User: The target is a DUF1330 domain-containing protein from Maritimibacter.

Target sequence: MGYEIEMRLWVRPGEDAGFQDYGSRTVAIMARHGARLLDVARPDAVNGPQEILRLRFPSQEAFGAYREDPALAALSDLRARVVKKTEVTA

Starting nanobody, numbered sequentially like the target: QVQLQESGGGLVQAGGSLRLSCAASGGTSDIYILAWFRQAPGKAREFAAGIRVSDGSTDYEDSVKGRFTISRDNAKNTMYLQMNSLKPEDTAVYYCAALVIPVEGGTLKELVYQYWGKGTQVTVSS

In silico complex, binder last:
């Protein structure tokens, strides 16, 4: 039981290293809110996402708390530089 | 915060052996996977071996299978990489890495690791 989400992330050209840094930092924050990583994919489709994460949080409220964590907000400049687009589905 | 310290690197002749160590400290109860990566001159950093803390299961890159053995001492929070039958192409900086989220799926080499050591040089002469 839990709140499962899928995150699809498009990476800006030339920002692979910064995106790995961003991903490392956000995963640590997700873990603090009880998230589990169910799967990772890195598709090679031209117009598709470069990374797909499947995650389970303990509850929708836990995901909400993650979304509002000040540590995540502190990454907003890094996110803007490295992430082109994010899609989240529940 | 998890801190990782590698040791055991050095110069060895081809066919020889080395054992690398990675001592973990700080938030070590948050570690779910420990891994070794390596970076040869002019190449991207690549996965060599990994071990799941929960059950001790391991995974290896094909080029090192049968020659390298990853192990862990749970009591000491220390991971080891026993490297046998070393070849010049094993020359690289070896990095210890830690993943701090529980994982159910995926291969260990595709995961994003959050904490890294500073690396230890391994040089294999012909």
């Amino acid at each position: 039981m839990g709140y499962e989400i899928e995150m699809r992330l498009w990476v800006r050209p030339g920002e692979d290293a910064g995106f790995q840094d961003y991903g490392s930092r956000t995963v640590a924050i997700m873990a603090r809110h009880g998230a589990r990583l169910l799967d990772v994919a890195r598709p090679d489709a031209v117009n598709g996402p470069q990374e797909i994460l499947r995650l389970r949080f303990p509850s929708q409220e836990a995901f909400g708390a993650y979304r509002e964590d000040p540590a995540l907000a502190a990454l907003s400049d890094l996110r803007a530089r490295v992430v082109k687009k994010t899609e989240v589905t529940a | 915060q998890v801190q990782l310290q590698e040791s055991g690197g050095g110069l060895v002749q081809a066919g020889g052996s080395l054992r690398l160590s990675c001592a973990a400290s700080g938030g070590t109860s948050d570690i779910y996977i420990l891994a070794w990566f390596r970076q040869a001159p002019g190449k991207a950093r690549e996965f060599a071996a990994g071990i799941r803390v929960s059950d001790g299961s391991t995974d290896y890159e094909d080029s090192v299978k049968g020659r390298f053995t990853i192990s862990r001492d749970n009591a000491k929070n220390t991971m080891y990489l026993q490297m046998n039958s070393l070849k010049p192409e094993d020359t690289a900086v070896y990095y210890c890495a830690a993943l701090v989220i529980p994982v159910e799926g995926g291969t260990l080499k595709e995961l994003v690791y959050q904490y890294w050591g500073k690396g230890t040089q391994v040089t294999v002469s012909s």

All structures and outcomes here are model predictions, untested by experiment.

What do the binder edits I101R and Q114D do?

Expert: Predicted affinity is much lower, with no reliable pose. In the binder's CDR3, I101 lies against target V27, A31, A35, R36 and L37, while Q114 hydrogen-bonds with target S24. Charges probably suit this largely nonpolar patch poorly.

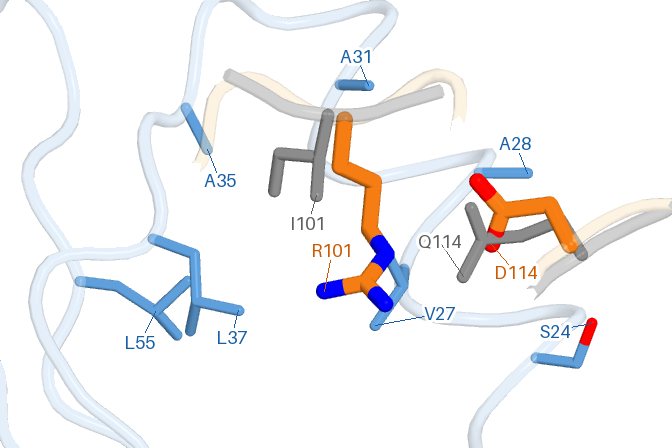
I101R and Q114D overlaid near target S24, V27 and L37, with old side chains gray, new ones orange and target residues blue. Dashes in these pictures mark polar contacts in a single prediction; the text goes by what most predictions agree on, which may be fewer bonds.

User: What about E104Y with L111F?

Expert: Predicted affinity falls sharply, and the placement is uncertain. Binder E104 forms salt bridges with target R36 and R56, which tyrosine cannot replace. L111 only grazes the target, so the lost charge is the likelier cause.

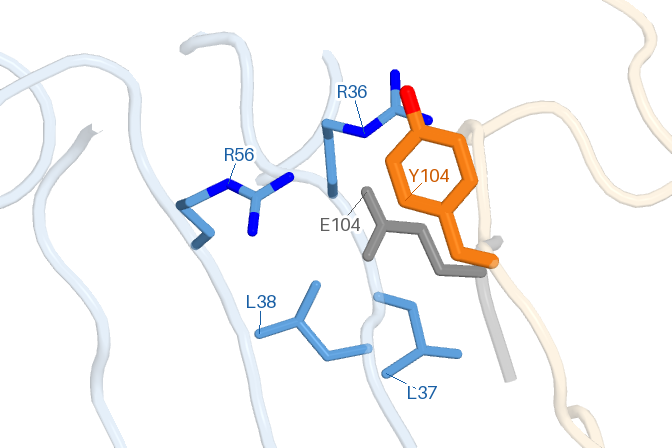
E104Y overlaid near target R36 and R56.

User: And P102R, E110D and L111K?

Expert: This variant has lower predicted affinity and no dependable pose. Binder P102 rests on target R36, and E110 makes a backbone hydrogen bond to target R42. The new positive charges may be repelled by those arginines.

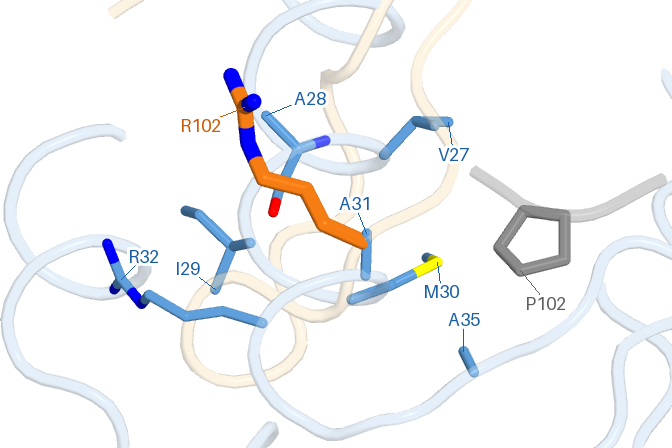
P102R overlaid near target A31, R32 and A35.

User: How do V103L, E104W and Q114M fare?

Expert: They give much lower predicted affinity, leaving the pose unresolved. Leucine enlarges the side chain touching target L37, tryptophan removes the acid facing target R36 and R56, and methionine replaces the amide near target S24. Any could contribute.

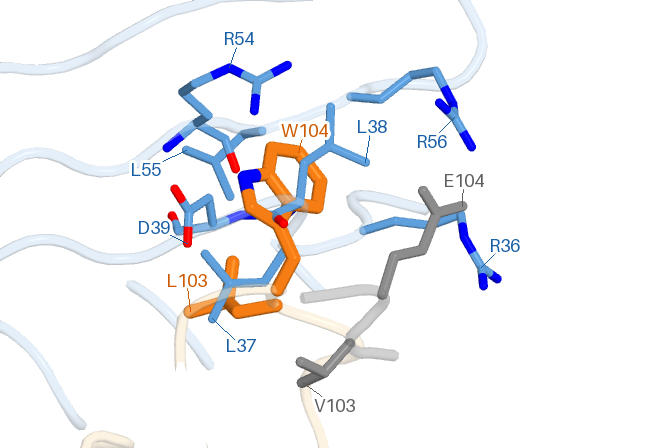
E104W and V103L overlaid near target R36, L37 and R56.

User: What happens with I101Q, E104Y and Q114T?

Expert: Predicted affinity is far lower, without a trustworthy pose. Glutamine brings a polar group to the patch around target V27, tyrosine gives up the salt bridges, and threonine shortens the reach toward target A28.

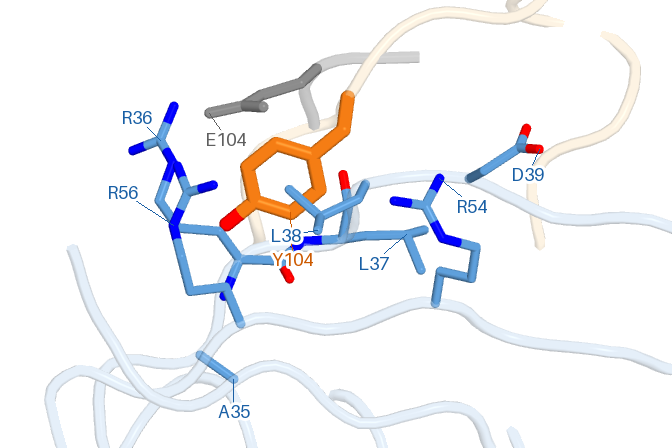
E104Y overlaid near target R36, L38 and R56.

User: What about I101A and L111P?

Expert: Predicted affinity drops steeply, and no clear pose emerges. Alanine is probably too small to span target V27 and L37 as isoleucine does, and proline may distort CDR3.

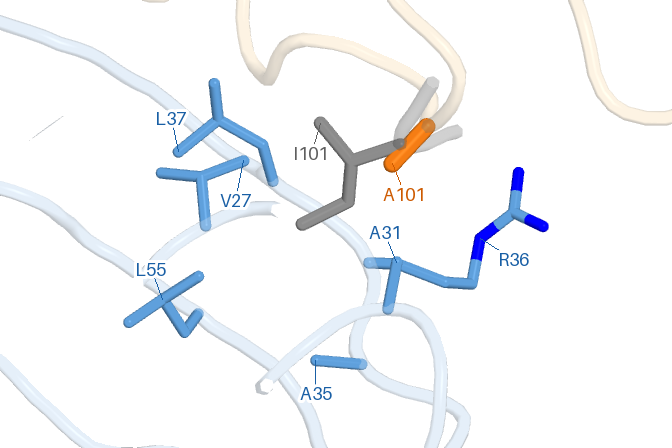
I101A overlaid near target V27, A31 and L37.

User: And E104F with E110L?

Expert: The pair has much lower predicted affinity and an uncertain pose. The replaced binder glutamates sit by target R36, R56 and R42, so hydrophobic replacements likely match that positive surface poorly.

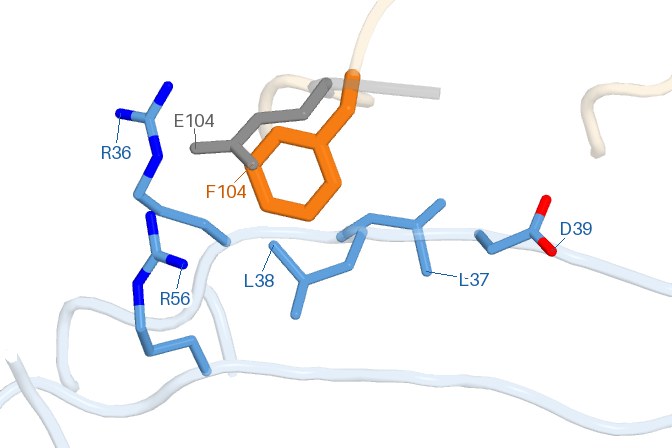
E104F overlaid near target R36 and R56.

User: What do E104L and G106R do?

Expert: Predicted affinity is again far lower, with no reliable placement. Leucine cannot pair with the target's arginines. Binder G106 just brushes target D39, and any attraction an arginine might offer there evidently fails to compensate.

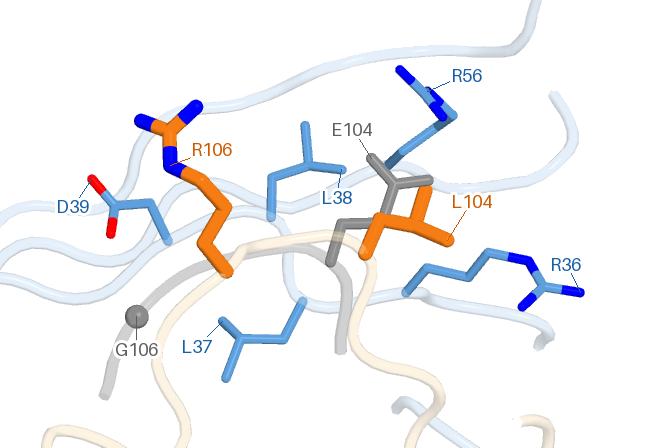
E104L and G106R near target R36, D39 and R56.

User: How about P102W, V103H and E104F?

Expert: Much lower predicted affinity results, and the pose is undetermined. Binder P102 and E104 form backbone hydrogen bonds with L37 on a target strand. Bulky rings may disturb this pairing, besides removing the acid.

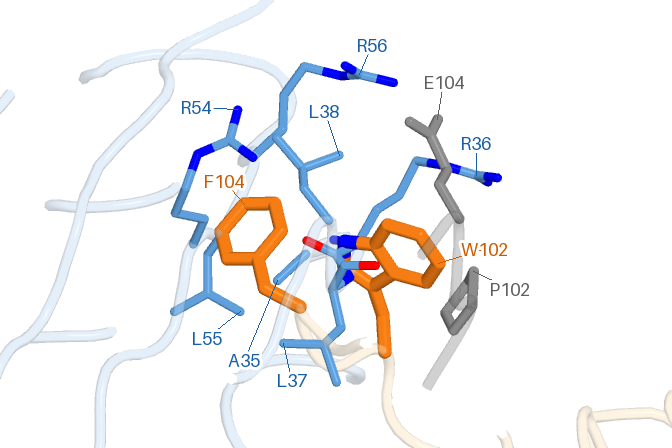
E104F and P102W overlaid near target R36, L37 and R56.

User: And I101E with G105H?

Expert: Predicted affinity falls a long way, with no credible pose. Glutamate puts a charge by target V27 and L37. Binder G105 hydrogen-bonds backbone to backbone with target L38, where histidine may not fit.

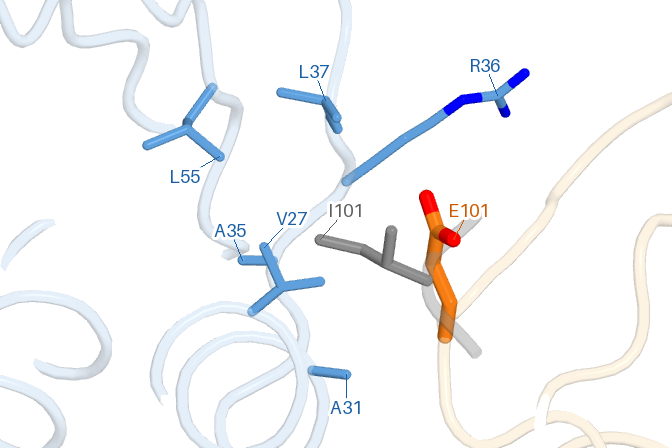
I101E near target V27, A31 and L37.

User: What about P102I, E104V and Q114N?

Expert: These leave predicted affinity far lower and the pose unsettled. Proline's rigidity beside target R36 goes, as do the salt bridges, and the amide near target S24 is shortened. Their separate effects are unknown.

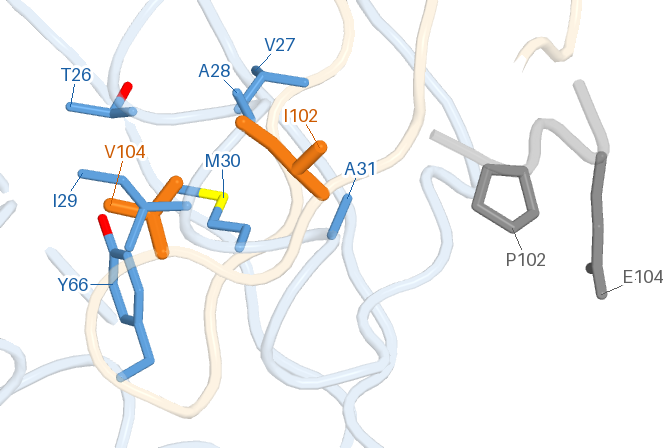
E104V and P102I overlaid near target V27, M30 and A31.

User: What happens with L111S and V112Q?

Expert: Predicted affinity is much higher, making this the best design so far. Binder L111 only skimmed target L37, V40 and R42, whereas S111 sits against V40 and makes a backbone hydrogen bond to R42. Binder position 112 moves from target S24 to L37.

The pose shifts: binder Q1 meets target R25, binder D30 forms a salt bridge with target R32, and binder Q114 gains a backbone hydrogen bond to target Q20. Binder E110 and Y113 lose theirs to target R42 and S24. The smaller serine may let the loop settle closer, though neither edit is tested alone.

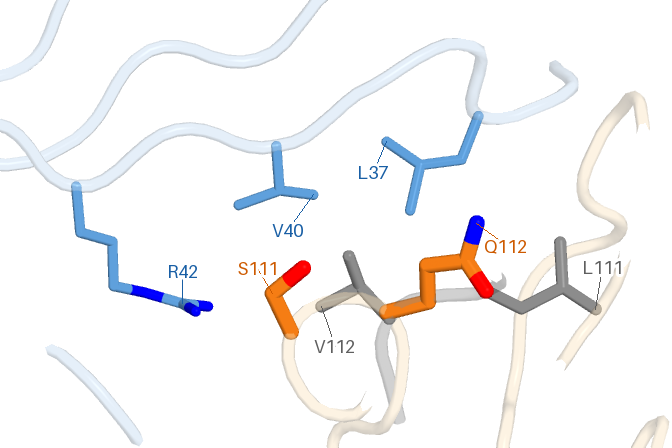
V112Q and L111S near target L37, V40 and R42, with the old binder laid onto the new pose.

User: From that design, what do D30F, V103W and S111L do?

Expert: They make predicted affinity much lower. In CDR1, F30 loses aspartate's contact with target A28 and its salt bridge to R32. Binder L111 touches target V40 and R42 but lacks the hydrogen bond. Binder W103 extends from target L37 to L38 and D39, apparently without making up the loss.

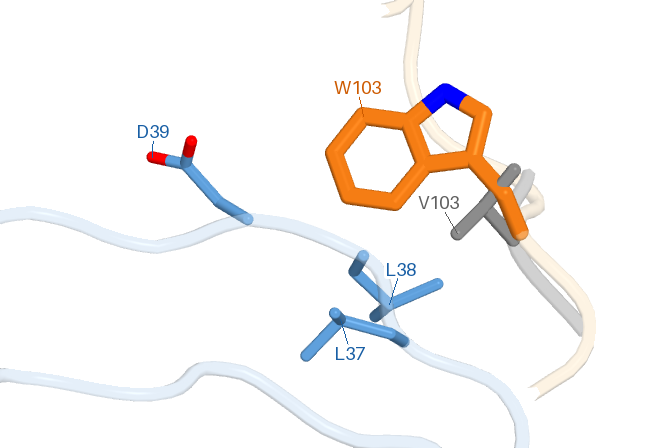
V103W near target L37, L38 and D39.

User: And V100L, I101A and L108R?

Expert: Predicted affinity is far below the best design so far, with no dependable pose. Leucine may crowd target A28, where binder V100 rests, and alanine shrinks the contact with the nonpolar patch. Binder L108 has no lasting target contact to lose.

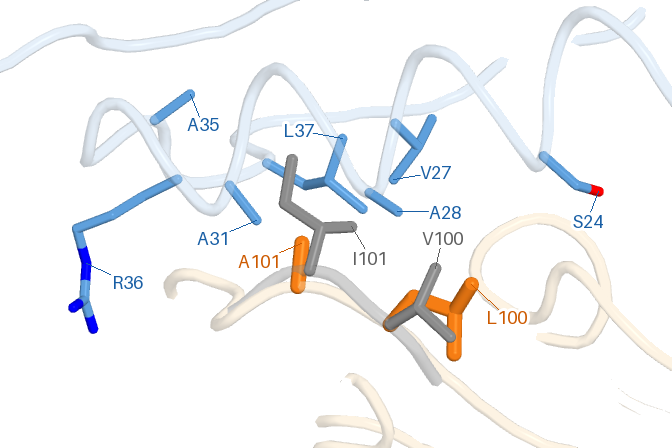
I101A and V100L near target V27, A28 and L37.

User: How do R52N, L99S and Q112V fare?

Expert: Predicted affinity is higher, and this becomes the best design so far. Binder positions 52, in CDR2, and 99 make no stable target contact before or after. Binder V112 touches target L37 as glutamine did, perhaps a better nonpolar match. Binder S111 gains a hydrogen bond to the target V40 backbone, while the D30 salt bridge and Q114's hydrogen bond to target S24 disappear. The contacts don't clearly explain the gain.

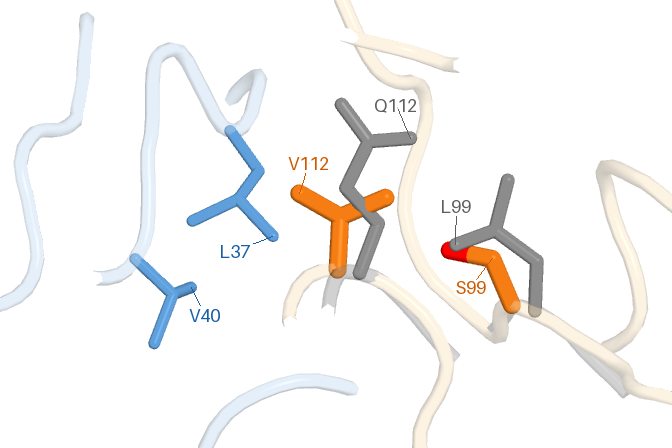
Q112V and L99S, with target L37 and V40.

User: On that design, what about I101M, V103I and E104D?

Expert: Predicted affinity is lower. Binder M101 keeps isoleucine's contacts and also reaches target M30 and L55, I103 remains marginal, and D104 retains the salt bridges and backbone pairing. Contacts alone don't account for the drop, though methionine's flexibility or aspartate's shorter reach might.

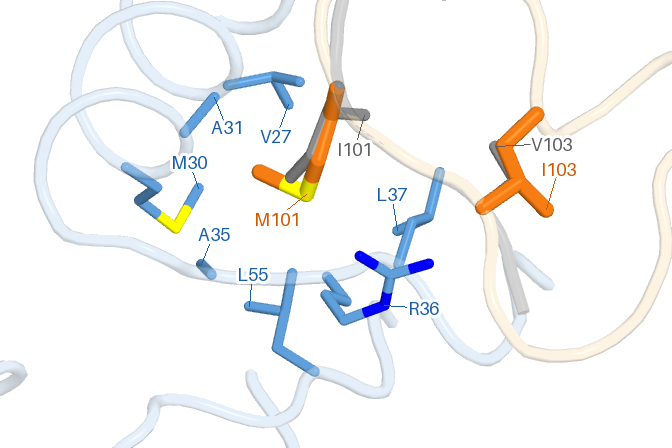
I101M and V103I near target M30, L37 and L55.

User: And D30T with S111L?

Expert: Predicted affinity is much lower, so the best design so far stays. Binder position 30 loses only a faint contact with target A28, but leucine gives up serine's packing and hydrogen bond at target V40. The pose shifts: binder E110 engages target V40 and R42, while binder K109, V112 and Y115 lose target D39, L37 and S24, respectively. S111L is the likelier cause.

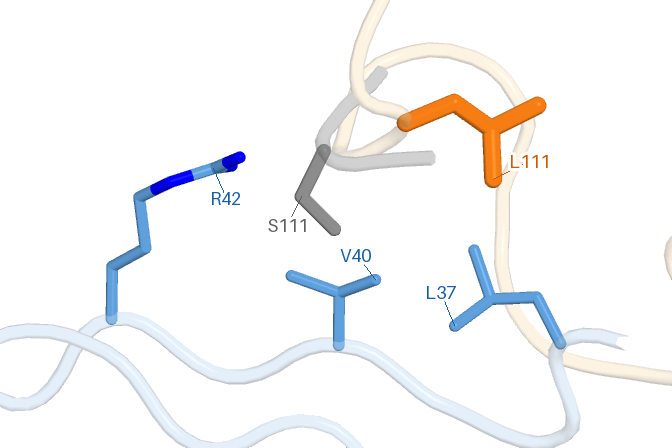
S111L near target L37, V40 and R42.

User: Which design is best overall?

Expert: The one carrying R52N, L99S and L111S, with position 112 back to valine. Its predicted affinity is much higher than the starting design's, and its interface is modelled with confidence.

Final sequence: QVQLQESGGGLVQAGGSLRLSCAASGGTSDIYILAWFRQAPGKAREFAAGINVSDGSTDYEDSVKGRFTISRDNAKNTMYLQMNSLKPEDTAVYYCAASVIPVEGGTLKESVYQYWGKGTQVTVSS

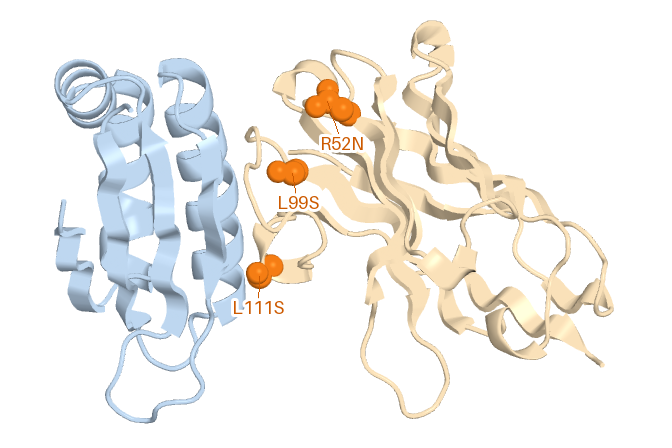
The final complex, with the target pale blue, the binder pale orange and side chains that differ from the start as orange spheres.

User: What does this target want from a binder?

Expert: The predictions favor a CDR3 that bridges the target's helix and strand. Binder I101 supplies a branched hydrophobic side chain for the patch around target V27, A31 and L37. Binder P102 and E104 pair with the target L37 backbone, and the glutamate meets target R36 and R56. Small, polar S111 fits against target V40, with binder K109 pairing with target D39. Binder V100 and V112 add compact nonpolar contacts at target A28 and L37, while binder Q114 and Y115 cover target S24.

The predictions disfavor charged, polar or tiny side chains at binder position 101, loss of the acid at 104, bulky rings at 102 and 103, and leucine at 111. Extra contacts alone do not ensure higher predicted affinity. Since every variant combines edits, these preferences for single positions remain inferences.